The target is a bacterial HTH crp-type domain-containing protein.

Target sequence: MPSAFDKLASTRRHVRSGGPLFSAGDPFGSLYGVQGGFFKTSAVDGEGRWQVTGFYMAGDLLGLDGIGAGRYQLTATALEDSVVAVMPYPLDLQCELHGTLSREIVREHRLMLLLGSMHAEQRLAVFLLNLSRRLQRRGYSPLEFHLRMTRADIGSYLGMTLETVSRLFSRLQEQGILEIEQRHVRLIDADRLRAIAEPA

Starting binder sequence: GIREKIEETLETLKELIEEAKRKIEEARKSGDIAQEIYAVVLERALDALELAAEYVERLAKKGELTEEQEKRLLMIADIVNGEVNQQ

The predicted pose of the binder on its target:
Amino acid sequence: MPSAFDKLASTRRHVRSGGPLFSAGDPFGSLYGVQGGFFKTSAVDGEGRWQVTGFYMAGDLLGLDGIGAGRYQLTATALEDSVVAVMPYPLDLQCELHGTLSREIVREHRLMLLLGSMHAEQRLAVFLLNLSRRLQRRGYSPLEFHLRMTRADIGSYLGMTLETVSRLFSRLQEQGILEIEQRHVRLIDADRLRAIAEPA
Amino acid sequence: GIREKIEETLETLKELIEEAKRKIEEARKSGDIAQEIYAVVLERALDALELAAEYVERLAKKGELTEEQEKRLLMIADIVNGEVNQQ
């Protein structure tokens, strides 16, 4: 599917799988619209460990963490060979849109954290439902898709071990809620998945 | 009571969802980079709002809520009623 950014008159930048798009501390100058490929963002916690903070596919923006700060706060790493649209975001636009963008970003984060904050199984269910909705908006199947990140990255993002992620996928499969083979996921009963996202 | 809070919260969520959809459509008509940035940010917010609305709709269908379900409802209400009225 072509991304929303394919129509913009902007510079293209290719990033190899495993390569950085930007690193925490780099001077802020641009946002990046994902045109193809897949990215994660990460931050170093107070103990020096990397934690995944988000996943980004075609149609998503990277670099929002640098708005108002003058430097990127996160490291963006390509998980596949990727291409982005470079979108300069000068200070006059930052001042004009800062409050509105900040409020929407914070609201999204607070809701997502709240919806998935309880049990590990709930966090995984909310993750899958959010991913499904994001894919559907982009014209992909909401019920059958490929996970474009590792289970270790999912665990880092959700605050659980790789082993816990794997055990939860196995449990959901045993219950007939989804099927998973390697990274291929098919949601069999999305209503039951939504029920799992509710607290017991 | 809690049933009134469910209805109030769901109504607020639906209003925010419709407003976000309208703003996304309007922003994308321009073809302008700043408006596209705004539209993409709003899409992520819309996704989160829709998940929250689905959750509250499911609470509305229950006869009684657990203490945890009531707590989560009130926190959703706080996020969407108290913190976003400045738009």

Structures and outcomes alike are computed rather than measured, each effect coming from a comparison of predicted interfaces.

## Mutant 1

Leucine in place of the binder's Ala45, with glycine in place of Glu68, is predicted to bind better. Alanine hardly reaches target Glu104 and Glu108, whereas leucine lies against both and against Arg107, plausibly covering the nonpolar stems of these charged side chains. Gly68 gives up packing against target Met118 and Pro199. The two effects cannot be separated, and both mutations enter the running best.

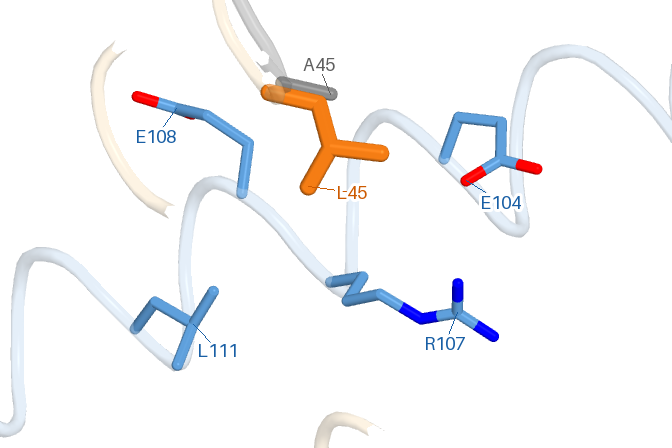
Leucine (orange) in place of binder Ala45 (gray), with target Glu104, Arg107, Glu108 and Leu111 (blue). These views use one predicted model apiece and draw its polar contacts as dashes; some don't hold up in repeat predictions, and the text doesn't count them.

## Mutant 2

Tyrosine in place of Leu49, glutamine in place of Arg72 and aspartate in place of Glu83 are together about neutral for predicted binding. Tyr49 keeps the contact with target Leu111, Gln72 trades a hydrogen bond to target Ser117 for one to the Leu114 backbone, and Asp83 forms a salt bridge with target Arg107. Packing lost elsewhere may offset the gains, and nothing is carried forward.

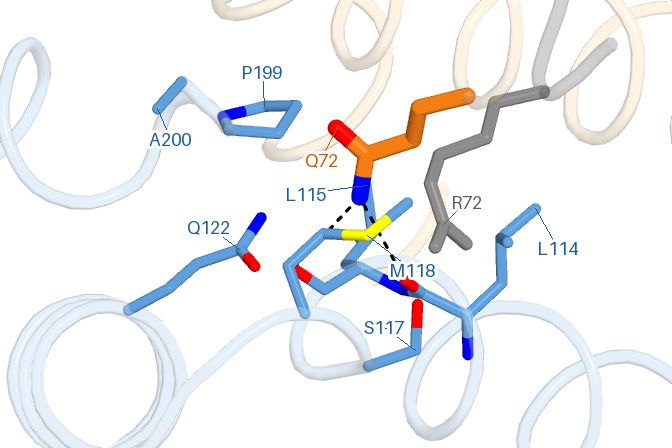
Glutamine in place of Arg72, near target Leu114, Ser117 and Pro199.

## Mutant 3

Modeled here are lysine in place of Arg44 and arginine in place of Leu45, and they appear to impair binding severely. Both original residues rest against target Glu108, but the mutant cannot be placed reliably. Arg45 may be repelled by target Arg107, although there are no new contacts to confirm this. The running best stands.

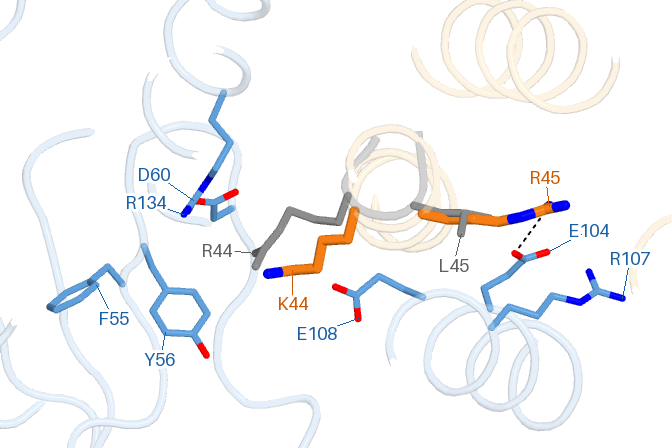
Lysine in place of Arg44 and arginine in place of Leu45, near target Arg107, Glu108 and Arg134.

## Mutant 4

What alanine in place of Ile37, proline in place of Glu67 and aspartate in place of Glu83 do to predicted binding is strengthen it. Ala37 largely withdraws from a hydrophobic patch that includes target Leu31, Leu61 and Tyr89, while binder Ile33 gains contact with Leu31 and Tyr89. The smaller residue may let the helix settle differently. Pro67 and Asp83 have little contact with the target but could act indirectly. All three join the running best.

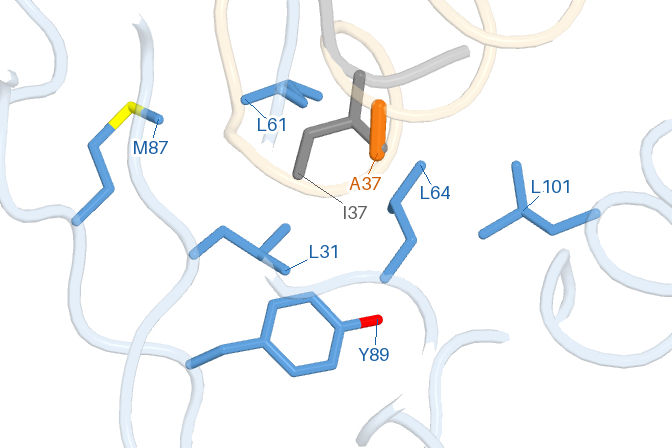
Alanine in place of Ile37, facing target Leu31, Leu61, Tyr89 and Leu101.

## Mutant 5

For glutamate in place of Leu51 and leucine in place of Met75, the prediction is far worse, with no dependable pose. Leu51 sits against target Met112, Leu129 and Asn130, where burying a charge would probably be costly. The change to Met75, which touches target Leu114, may also contribute. Neither is kept.

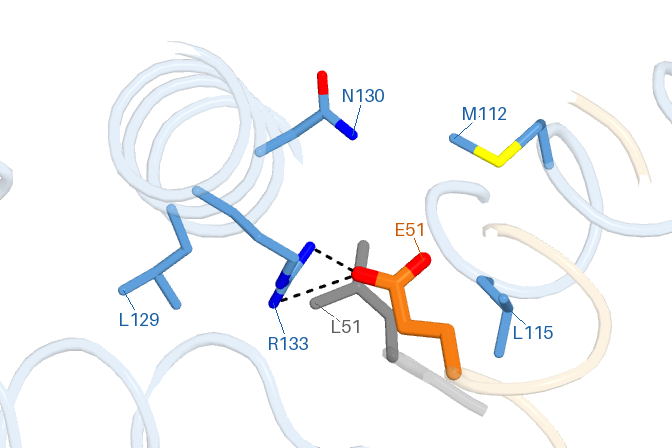
Glutamate in place of Leu51, beside target Met112, Leu129 and Asn130.

## Mutant 6

Aspartate in place of Glu36, with asparagine in place of Gln86, is strongly unfavorable for predicted binding and is dropped. Glu36 lies along target Phe5 and Leu8; the shorter aspartate only grazes Leu8, and binder Ile33 loses its recently gained contacts. Since binder position 86 is peripheral, lost reach at position 36 is the likelier cause.

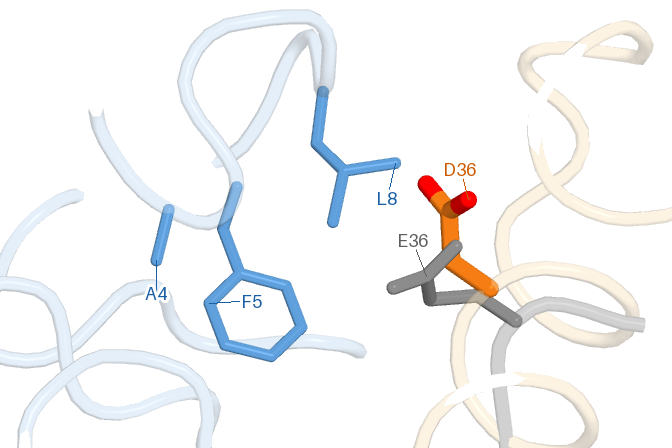
Aspartate in place of Glu36, beside target Ala4, Phe5 and Leu8.

## Mutant 7

This model carries tyrosine in place of Leu49 and glutamine in place of Met75, which appear to leave binding essentially unaffected. They retain contact with target Leu111 and Leu114, respectively, suggesting that both positions accept some polarity. The running best is unchanged.

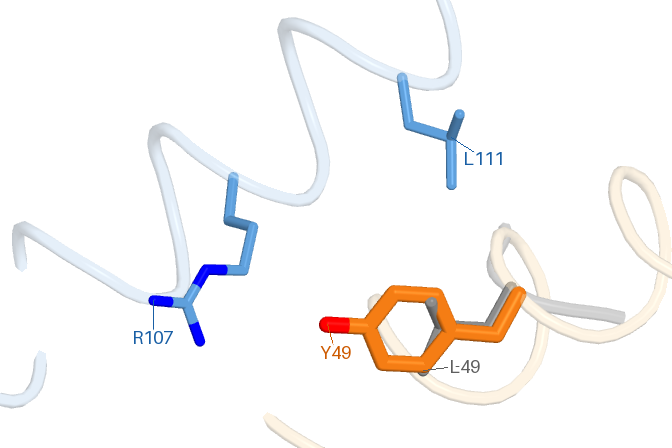
Tyrosine in place of Leu49, near target Arg107 and Leu111.

## Mutant 8

The expected effect of proline in place of Ile33, with isoleucine in place of both Ala37 and Val40, is to weaken binding. Ile37 returns to the hydrophobic patch and Ile40 still meets target Leu61, but Pro33 loses target Leu31, Met87 and Tyr89. That loss, perhaps with some distortion of the helix by proline, could explain the result. The mutant is discarded.

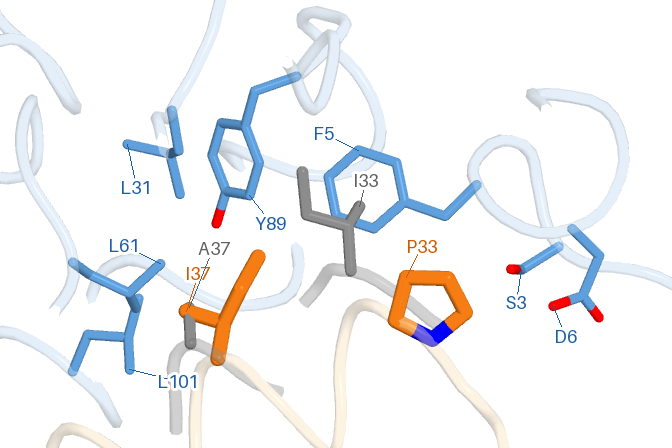
Isoleucine in place of Ala37 and proline in place of Ile33, near target Leu31, Leu61 and Tyr89.

## Mutant 9

Glutamine in place of Arg72, with leucine in place of Ile76, is predicted to be better, and both enter the running best. Each still touches target Leu114, and Gln72 adds a hydrogen bond to its backbone. Binder Thr66 and Gly68 also gain hydrogen bonds to the backbone of target Pro199 and Ala200, which may secure this end of the interface. Gln72 brought no net gain in mutant 2, so any benefit may depend on its context.

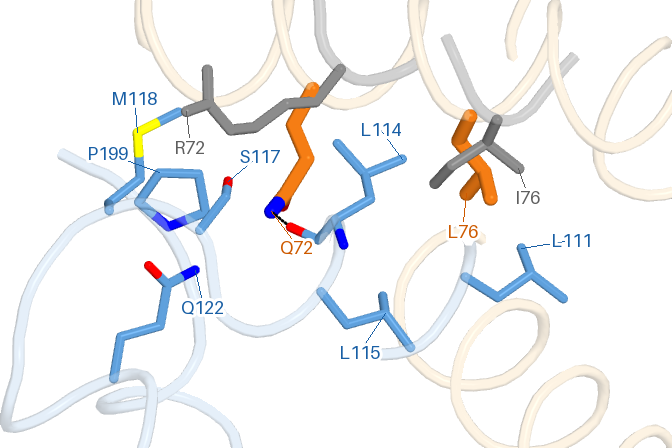
Glutamine in place of Arg72 and leucine in place of Ile76, near target Leu114 and Pro199.

## Mutant 10

Glutamate in place of Val41, with tryptophan in place of Asp47, is highly unfavorable for modeled binding and yields no trustworthy complex. Val41 nestles among target Leu64, Leu101, Glu104 and Ile105, an unpromising site for a negative charge, and tryptophan cannot reproduce the salt bridge from Asp47 to target Arg137. Either could be responsible, and neither is retained.

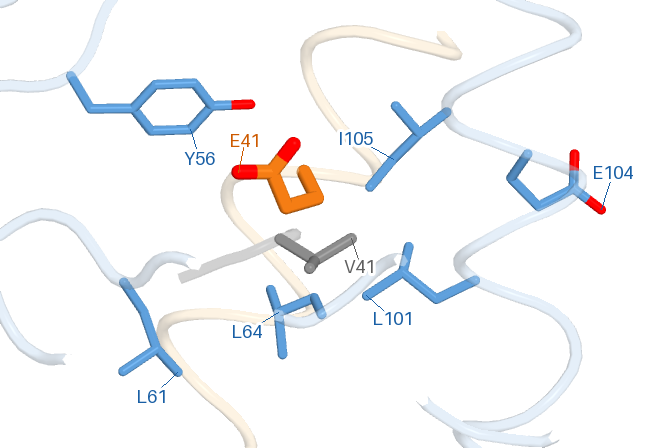
Glutamate in place of Val41, among target Leu64, Leu101, Glu104 and Ile105.

## Mutant 11

Modeled next are serine in place of Asp47 and tryptophan in place of Met75, which appear to impair binding greatly. Ser47 still touches target Arg133 but loses the salt bridge to Arg137. Trp75 stays on target Leu114, yet the hydrogen bonds recently gained by binder Thr66 and Gly68 disappear. Lost charge and added bulk are both plausible causes, and the pair is set aside.

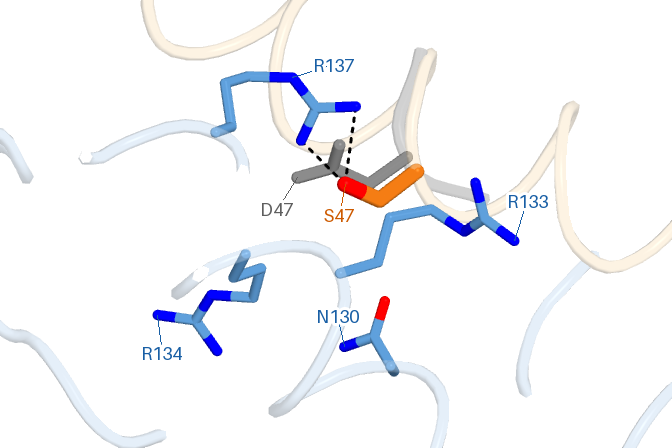
Serine in place of Asp47, beside target Arg133 and Arg137.

## Mutant 12

What alanine in place of Glu11, leucine in place of Tyr38 and aspartate in place of Glu54 do to predicted binding is leave it much as it is. Binder position 11 lies outside the interface, and Leu38 keeps target Leu101 while losing Thr100. Asp54 forfeits salt bridges to target Arg133 and Arg194, which thus seem dispensable here. The running best stands.

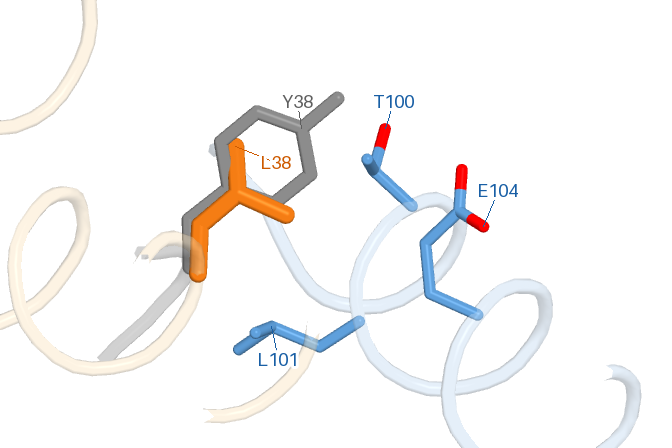
Leucine in place of Tyr38, near target Thr100, Leu101 and Glu104.

## Mutant 13

For leucine in place of Ile33, with isoleucine in place of both Gln72 and Leu76, the prediction is worse. Leu33 adds target Leu8 to the existing contacts, and Ile76 remains on target Leu114. The side chain of Ile72 packs but cannot hydrogen-bond to the target backbone, and binder Thr66 loses its bond to target Pro199. These polar losses may explain the decline; nothing is kept.

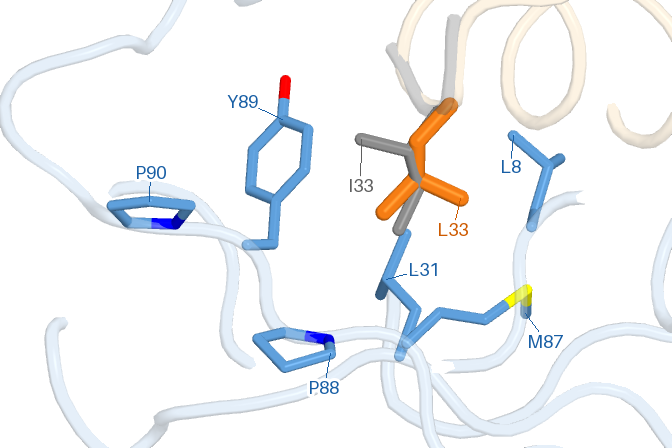
Leucine in place of Ile33, among target Leu8, Leu31, Met87 and Tyr89.

## Mutant 14

Valine in place of Ile33, phenylalanine in place of Gln35 and leucine in place of Thr66 are unfavorable for computed binding and are dropped. Val33 exchanges target Leu31 for Leu8, and Phe35 makes fuller contact with target Leu97. Leu66 lacks threonine's hydroxyl and loses the hydrogen bonds to target Pro199 and Ala200, for which the added packing apparently does not compensate.

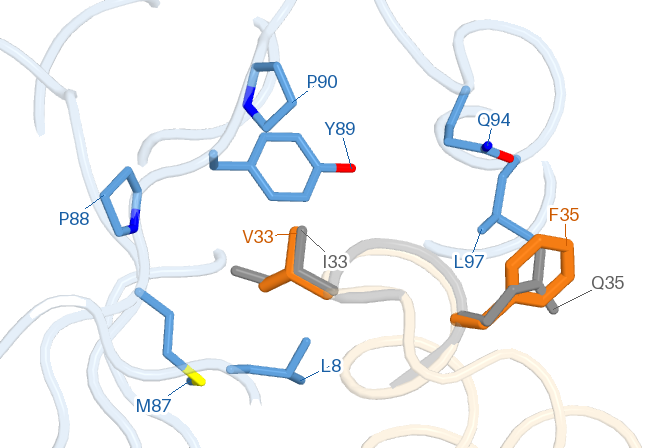
Valine in place of Ile33 and phenylalanine in place of Gln35, near target Met87, Tyr89 and Leu97.

## Mutant 15

This model has serine in place of Leu42, asparagine in place of Asp47 and leucine in place of Met75, and binding appears severely impaired. No reliable arrangement emerges, so the cause is uncertain. Serine shortens a side chain that rests on target Glu104, and asparagine removes the charge paired with target Arg137. Leu75 also accompanied the failure of mutant 5. None is carried forward.

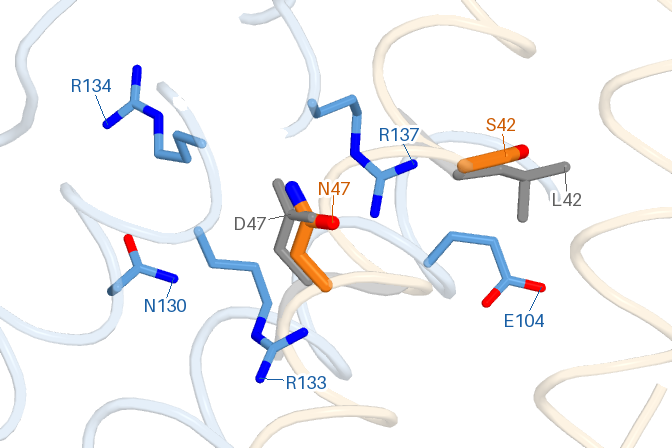
Asparagine in place of Asp47 and serine in place of Leu42, overlaid on the earlier pose near target Glu104 and Arg137.

## Mutant 16

The expected effect of leucine in place of Ile33 and glutamine in place of Met75 is to leave binding about the same, so the running best remains. Leu33 keeps target Met87 and Tyr89 while swapping Leu31 for Leu8, and Gln75 still meets target Leu114. This tolerance suggests that mutant 13 suffered mainly from its other mutations.

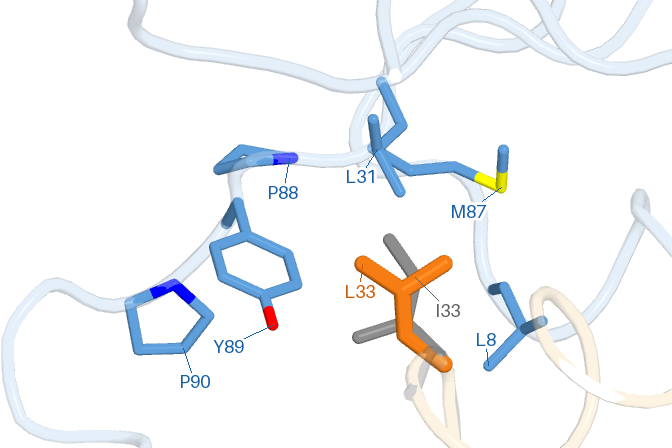
Leucine in place of Ile33, beside target Leu8, Leu31, Met87 and Tyr89.

## Mutant 17

Tryptophan in place of Gly31, tyrosine in place of Arg44 and asparagine in place of Glu54 are predicted to be worse and are not retained. Trp31 reaches target Ala4 and Lys7, while Tyr44 removes a positive charge near target Arg134 and hydrogen-bonds to Asp60. Asn54 loses the glutamate's salt bridges, but mutant 12 tolerated that loss, so the contacts do not readily explain the result.

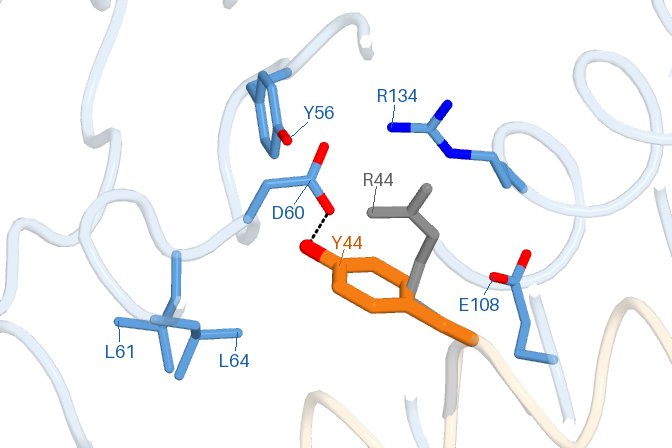
Tyrosine in place of Arg44, near target Asp60, Glu108 and Arg134.

## The resulting design

The overall best is mutant 9, which is predicted to bind far better than the starting design and has a confidently modeled interface. It accumulates Ala37, Leu45, Pro67, Gly68, Gln72, Leu76 and Asp83.

Final binder sequence: GIREKIEETLETLKELIEEAKRKIEEARKSGDIAQEAYAVVLERLLDALELAAEYVERLAKKGELTPGQEKQLLMLADIVNGDVNQQ

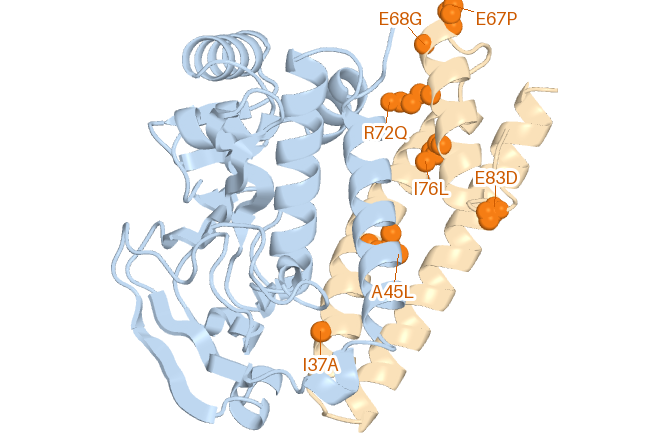
The final complex, with the target pale blue, the binder pale orange and side chains that differ from the start as orange spheres.

Because every mutant combines mutations, preferences at single positions remain inferences. Along the binder's second helix, which carries most of the interface, the predictions favor isoleucine or leucine at 33 against target Met87 and Tyr89, perhaps a small residue at 37, and nonpolar side chains at 41, 45 and 51. They also favor the reach of glutamate at 36 and an aspartate at 47 paired with target Arg137. In and just before the third helix, they favor Thr66, Gly68 and Gln72, which hydrogen-bond to the target backbone, alongside Leu76 against target Leu114.

The modeled binder tolerates Leu38, Tyr49, Asp54 and Gln75 in the combinations tried. The predictions argue against placing charges at 41, 45 or 51, introducing proline at 33, shortening Glu36, neutralizing Asp47, or exchanging the hydrogen-bonding side chains at 66 and 72 for purely hydrophobic ones.